The target was a copper amine oxidase-like N-terminal domain-containing protein from Gorillibacterium.

Target sequence: MKTKRLVVLFTAFTLLFGASVYAESMWGDYNGFSKIKVRVEGNELKVSDNEVPALVMNERTMIPLHQVASELRSLVNWNSATQTVEVYKPNVNMVFAQDVSKEDFTIKRPFARVDLGQTVDFVVCIDVDNLNVPVDGFRVSIVAPNGDTVANSNLIALRNPKDTSFWYYWPIKVAFSQKGNYKVKFAFQHKGEFVVVSEKTIVSK

Starting minibinder sequence: MAEVTKEQIERALKLAERVEAGEAARVETDDNGVTQYEFEDGGYLFEIDDNYFFNLDDSPVPLAQAAS

This is the structural model for those sequences.
Amino acid sequence: MKTKRLVVLFTAFTLLFGASVYAESMWGDYNGFSKIKVRVEGNELKVSDNEVPALVMNERTMIPLHQVASELRSLVNWNSATQTVEVYKPNVNMVFAQDVSKEDFTIKRPFARVDLGQTVDFVVCIDVDNLNVPVDGFRVSIVAPNGDTVANSNLIALRNPKDTSFWYYWPIKVAFSQKGNYKVKFAFQHKGEFVVVSEKTIVSK
Amino acid sequence: MAEVTKEQIERALKLAERVEAGEAARVETDDNGVTQYEFEDGGYLFEIDDNYFFNLDDSPVPLAQAAS
């Protein structure tokens, strides 16, 4: 093996290209292109191992459309038969209340903050509008500041699958044992996958 | 780390619809199987293994034969 002169040439060549490769390939490869990480509206996009990542191609950042489209908090339908891309953005609003009247559904004592260490019985009041695409149902979950799910509904079917608007009231009891932001997430199940379309914070301090 | 806006994603979705409708003005595929779609009124969309991509600066990407 011609070690001294060849090694110097490869070392010099490798260092030049190695610096470029290091800058391009912190996260591995996809089809021979370096992966990169993506932030959508300030939030890091998590791409699973079986999903298509963002990559660098000839000094350009290439963003995978399908994976980032989920960050629109929208339901995306790819209808290849009609050659139509459909983006449905249902309006989902949530209010947290200590109680809801069974007689007239009056929302009582709405809140956005709880005392650290309290266990609270409350209702997540959910208002859905502009649901103009079929869904399998929806789910509501609550995630603690450390990322643990502390409450989770079952899959809830729509009372009428043709409804484009509805209210739902989710009674729940949560122990707010962590300081910080608890995130209440509303997700539709669309084509077998859960898509978070709304998120609201309860502050525990 | 790449920063992507909601507006960039929505624009790319519209370009994908136009590709599906056959409205790209120029289509080139390189030796690596990267397809570039170009539109008369501006914009680029890319396809690798049946996956759409867009770039952040809305510009062409030099393909393997881009020097020609």

All structures and binding effects described here are model predictions, and experiments might show something different.

## Round 1: E10Q, F54A, D57I

In the starting binder, E10 touched target L72, and D57 formed a salt bridge with target R60. Binder F54 lay against target I63, L65 and V68, with its backbone hydrogen-bonded to I63. Together, the substitutions were predicted to be very harmful, leaving no reliable binding mode. Losing both a large hydrophobic side chain and a charge pair probably explained this. The starting design remained the running best.

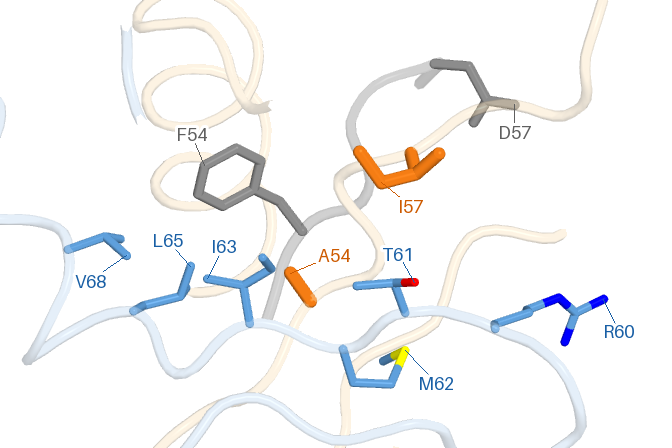
F54A and D57I near target R60, I63, L65 and V68, with old side chains in gray, new ones in orange and target residues in blue. The close-ups each come from a single predicted structure, whose polar contacts are dashed; the text counts only contacts that most of the models share.

## Round 2: M1Q, K6F, I9V

Binder M1 touched target K37, V38 and R39; K6 touched target E41 and L72; and I9 touched target V68, A69 and L72. Predicted affinity was essentially unchanged, and the substitutions were not kept. Q1 lost target V38, F6 added target V40 and E71, and V9 retained the isoleucine's partners. Small gains and losses may have cancelled.

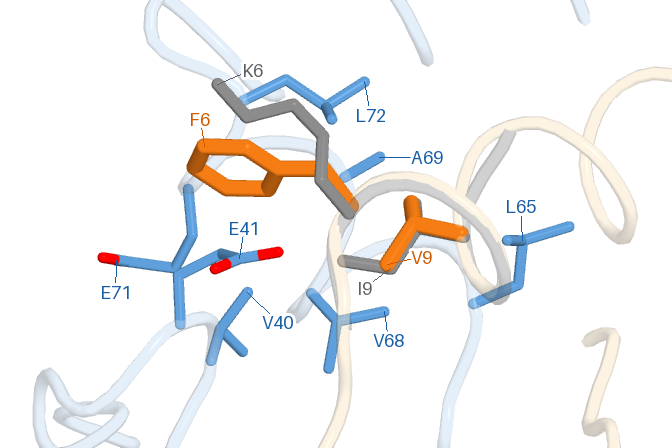
K6F and I9V near target V40, E41, V68 and L72, with the old binder overlaid on the new pose.

## Round 3: F46L, D49S, V61G

Binder F46 rested on target M62, D49 grazed target N31, and V61 contacted target M57, N58, R60 and M62. Predicted affinity was higher, and this design became the running best.

L46 reached both target methionines, M57 and M62, while S49 and G61 made only glancing contact. Binder Y44 now met target R60 and M62, and binder N51 hydrogen-bonded to the backbone of target H66, although a few contacts elsewhere disappeared. Smaller side chains may have let the binder's strands settle more closely, but no substitution was tested alone.

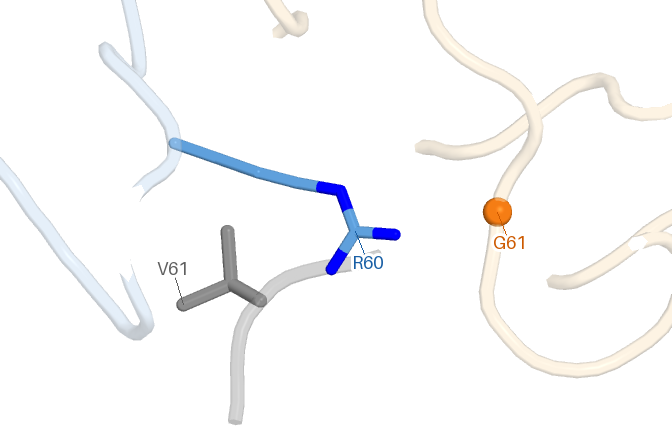
V61G beside target R60, with the old binder overlaid on the new pose.

## Round 4: E3L, F53H

Binder E3 formed a salt bridge with target R39, and F53 sat against target V52, M62, I63 and P64. The pair was predicted to be harmful and was dropped. L3 still touched R39 but could not pair with its charge. H53 kept the phenylalanine's neighbors and added a hydrogen bond to the backbone of target P53. That bond apparently could not offset the lost salt bridge, the more polar ring on a hydrophobic patch, or both.

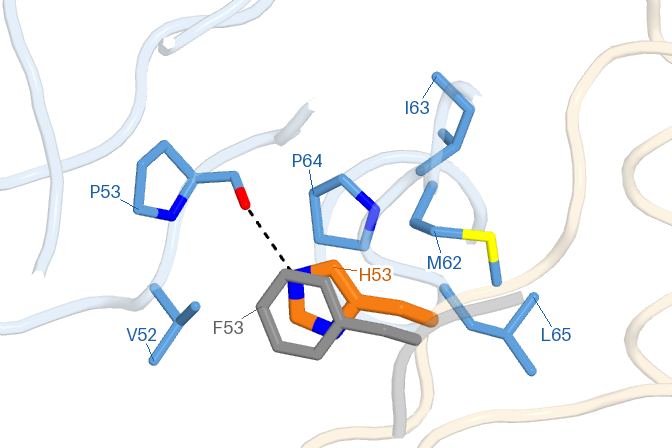
F53H among target V52, P53, M62, I63 and P64.

## Round 5: F53W, P62D

Binder F53 occupied that same hydrophobic patch, while P62 only brushed target R60. Predicted affinity was lower, so the running best stood. W53 additionally reached target P53, and D62 had no stable partner. The binder shifted, losing the contact between its I48 and target M57 and the hydrogen bond between its P60 and target R60. The bulkier ring may have displaced it, though removing a proline could also have contributed.

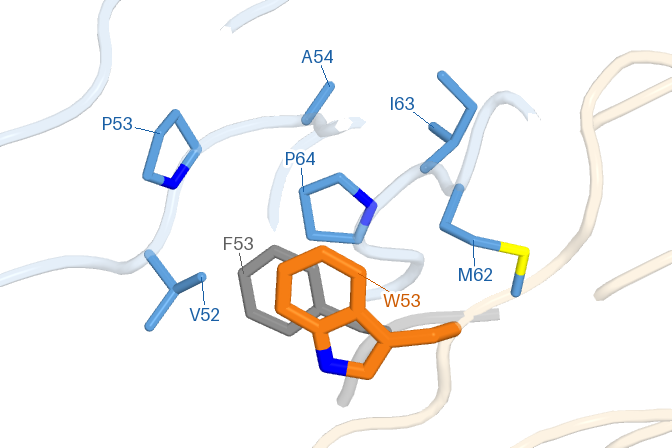
F53W among target V52, P53, M62, I63 and P64.

## Round 6: A21R, N32R, D41E

Binder A21, N32 and D41 had no lasting contact with the target. Their replacement was predicted to be harmless but no improvement, and was not retained. R21 reached target W78, R32 reached target F33, and E41 stayed clear of the target. The new contacts, perhaps too exposed to matter much, brought no evident net benefit.

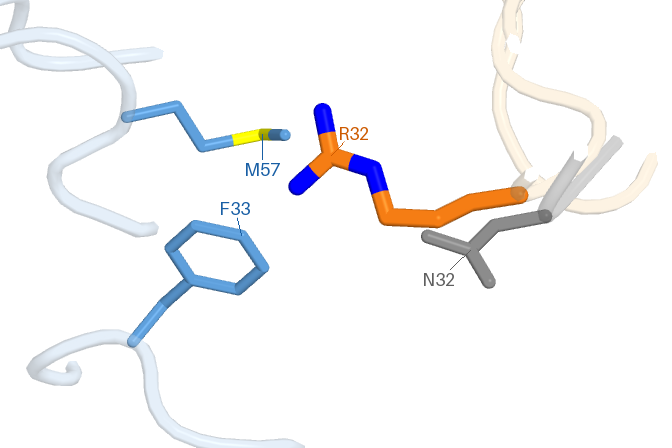
N32R near target F33 and M57.

## Round 7: E10I, A21R, Q65K

In the running best, binder E10 and A21 had no stable partners, and Q65 skimmed target R60. This combination was predicted to be helpful and became the running best.

I10 lay against target V87, R21 again met target W78, and K65 made no lasting contact. Because A21R had also appeared in the neutral round 6, E10I was a plausible contributor, exchanging a charge for a branched hydrocarbon beside a valine. Its effect was not isolated, however.

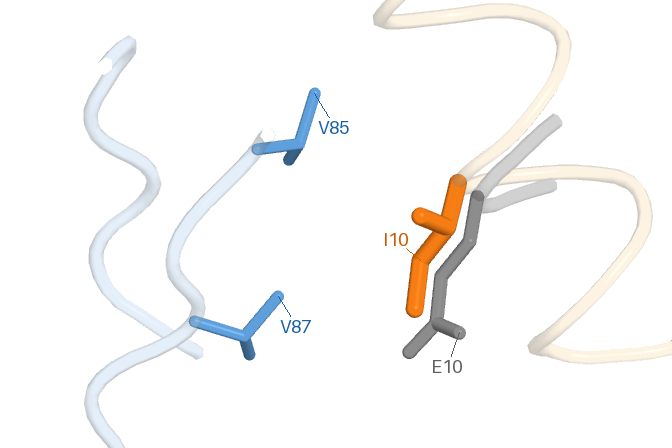
E10I beside target V85 and V87.

## Round 8: N51D, F54H, L56D

Binder N51 hydrogen-bonded to target H66 and Q67. F54 covered target I63, L65 and V68, and L56 touched target T61 and I63, both also pairing with the target's backbone. Predicted affinity was far lower, no dependable complex emerged, and the variant was discarded. Polar or charged groups at 54 and 56 were probably costly to bury against hydrophobic side chains, and D51 lacked asparagine's side-chain hydrogen-bond donor.

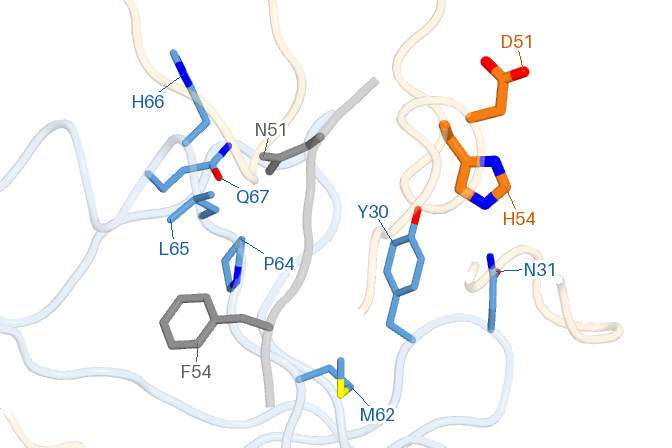
N51D and F54H near target L65, H66 and Q67, with the variant overlaid on the earlier pose.

## Round 9: L13F, K14E, F54Y

Binder L13 contacted target L65, V76 and V85, K14 touched target V85, and F54 covered target I63, L65 and V68. The substitutions were predicted to be harmful and were left behind. F13 added target V68 and A69, and E14 still touched V85, but Y54 lost L65 and V68. The larger ring at 13 may have crowded position 54, or tyrosine's hydroxyl may have suited that nonpolar site poorly.

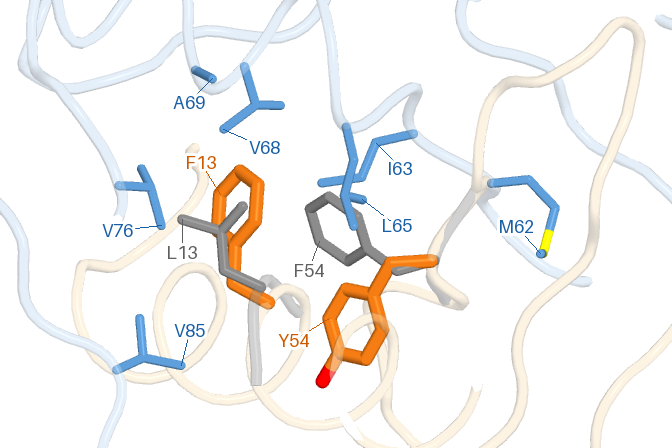
L13F and F54Y near target I63, L65, V68, A69 and V85.

## Round 10: M1L, V4M, Y52G

Binder M1 lay along target K37, V38 and R39, and V4 touched target V38 and I63. Binder Y52 rested on target L65 and shared backbone hydrogen bonding with it. Predicted affinity fell steeply, with no credible placement of the binder, and the running best was unchanged. Glycine removed an aromatic contact and probably loosened the pairing strand, while methionine may have been too long for the valine's site.

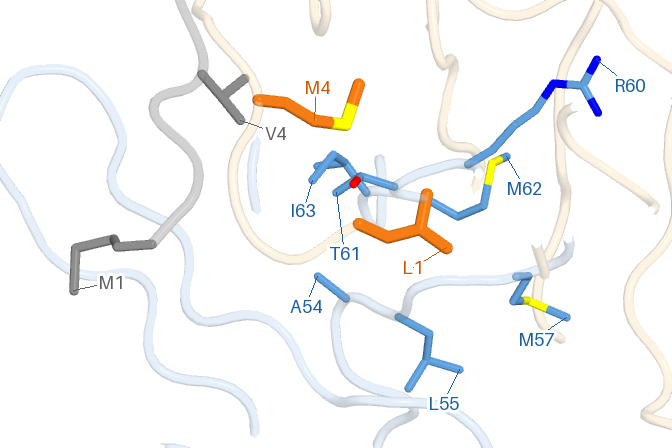
V4M and M1L with target M57, T61, M62 and I63, the variant overlaid on the earlier pose.

## Round 11: M1E, I9K, I48K

Binder M1 touched target K37 through R39, I9 met target V68, A69 and L72, and I48 met target V52 and M57. This set was predicted to be very harmful and was rejected. The binder adopted a different pose, with K9 against target F105 and W167 and neither E1 nor K48 in steady contact. Charges at three formerly hydrophobic positions had probably made the original site unfavorable.

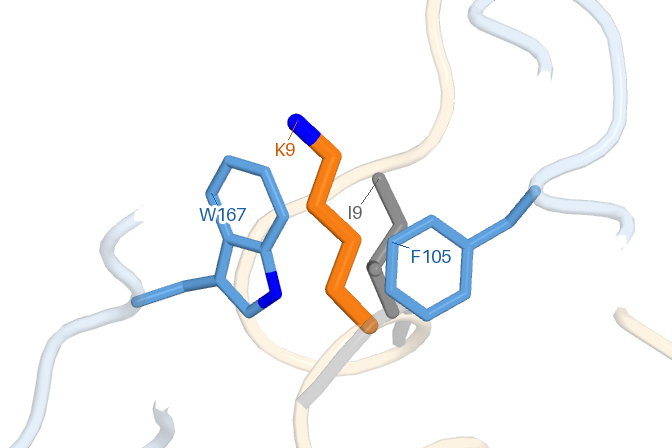
I9K near target F105 and W167, with the old binder overlaid on the new pose.

## Round 12: K6S, F53A

Binder K6 touched target L72, and F53 spanned target V52, M62, I63 and P64. Predicted affinity was lower, and neither substitution was carried forward. S6 and the backbone of binder V4 gained hydrogen bonds to target E41, but A53 reached only target M62. The added polar bonds seemingly did not compensate for the lost hydrophobic coverage.

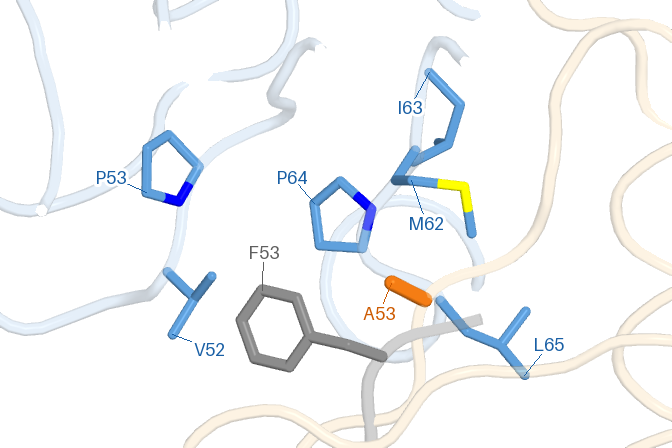
F53A near target V52, M62, I63 and P64.

## Round 13: V4Y, E17L, F53I

Binder V4 fitted against target V38 and I63, E17 touched target W78, and F53 covered the patch around target M62. The trio was predicted to be severely harmful, gave no trustworthy pose, and was set aside. Tyrosine may have overfilled the valine's site, and isoleucine could not reproduce a flat ring, but the individual costs remained unknown.

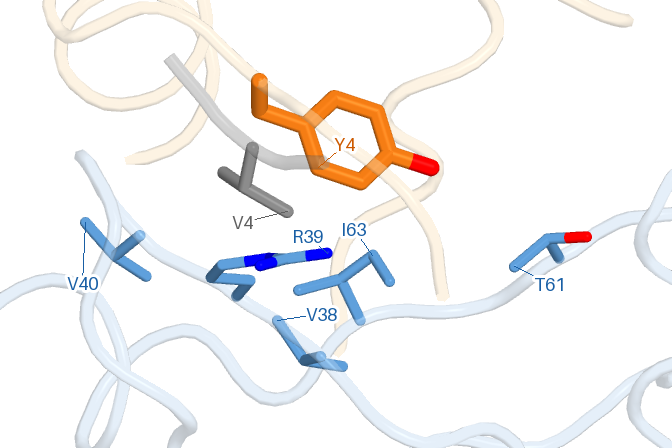
V4Y near target V38, R39, V40 and I63, with the variant overlaid on the earlier pose.

## Round 14: K14S, A66L

Binder K14 touched target V85, whereas A66 had no regular partner. Predicted affinity was higher, making this the running best.

S14 contacted target T84 and hydrogen-bonded to the backbone of target V85. Binder L13 gained target A69, and binder R18 gained target W78. A short polar side chain may have let the helix approach the target's strand more closely. L66 made no steady contact, although an indirect contribution could not be excluded.

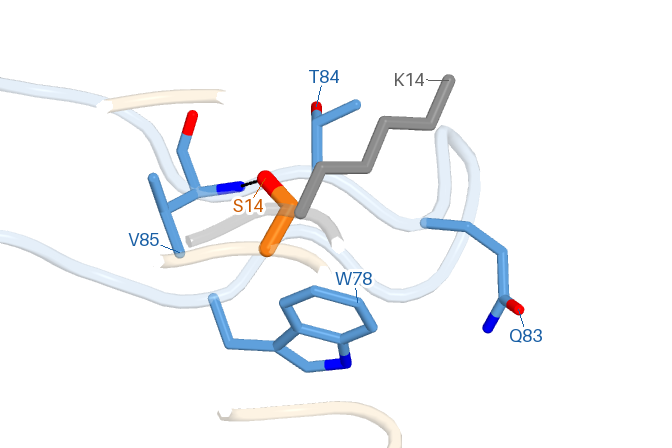
K14S near target W78, Q83, T84 and V85.

## Round 15: L13E, S14E, E47Q

Binder L13 lay against target L65, A69 and V85, S14 bonded to the backbone of target V85, and E47 had no stable target contact. The substitutions were predicted to be strongly harmful and were not adopted. E13 formed a salt bridge with target R73 but lost A69 and V85, while E14 and Q47 found no lasting partners. Binder I10 lost target V85 and V87, and binder E17 lost target W78. The adjacent new charges probably pushed the helix off this largely nonpolar surface.

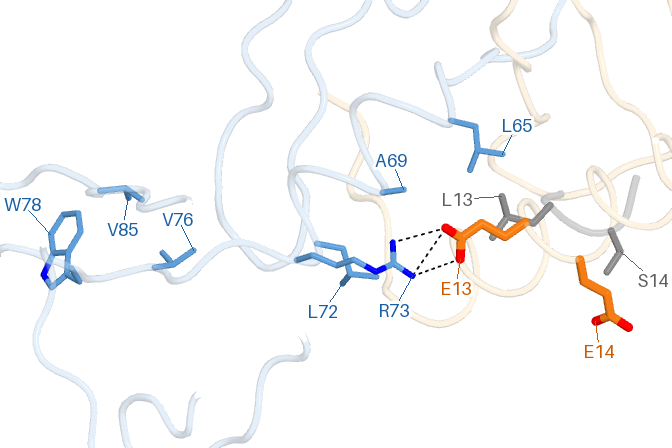
L13E and S14E near target L65, A69, R73 and V85.

## What the target favored

The best design overall came from round 14. It carried E10I, K14S, A21R, F46L, D49S, V61G, Q65K and A66L, and its predicted affinity was far higher than that of the starting binder.

Final sequence: MAEVTKEQIIRALSLAERVERGEAARVETDDNGVTQYEFEDGGYLLEISDNYFFNLDDSPGPLAKLAS

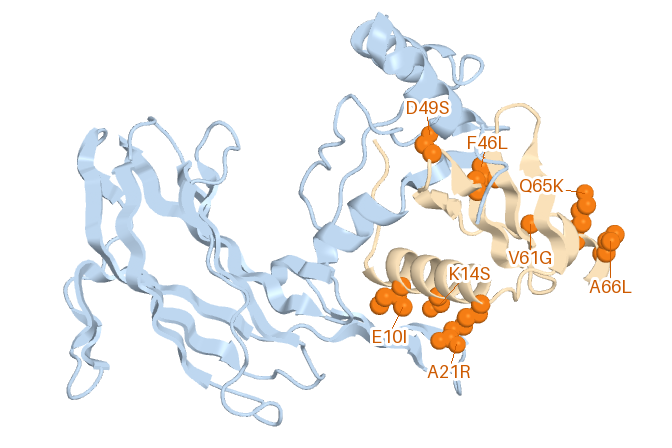
The final complex, with the target in pale blue, the binder in pale orange and side chains that differ from the start as orange spheres.

The predictions favored a binder whose Y52, F54 and L56 paired through their backbones with target L65, I63 and T61 and covered the nearby hydrophobic side chains. Phenylalanine was preferred at binder positions 53 and 54, since every variant replacing either one fared worse, though always alongside other substitutions. Aliphatic L46 and I48 suited target M57, M62 and V52. At the binder's N-terminus, the favored arrangement was a compact V4 against target V38 and I63, with an acidic E3 beside target R39.

Along the binder's first helix, the predictions favored aliphatic residues at 9, 10 and 13, facing target L65, V68, A69, L72, V85 and V87. They also favored a small hydrogen-bonding residue at 14 beside the backbone of target V85. They disfavored charges on these hydrophobic patches, larger residues at binder position 4, glycine in the pairing strand, and trading nonpolar coverage for an extra hydrogen bond or salt bridge.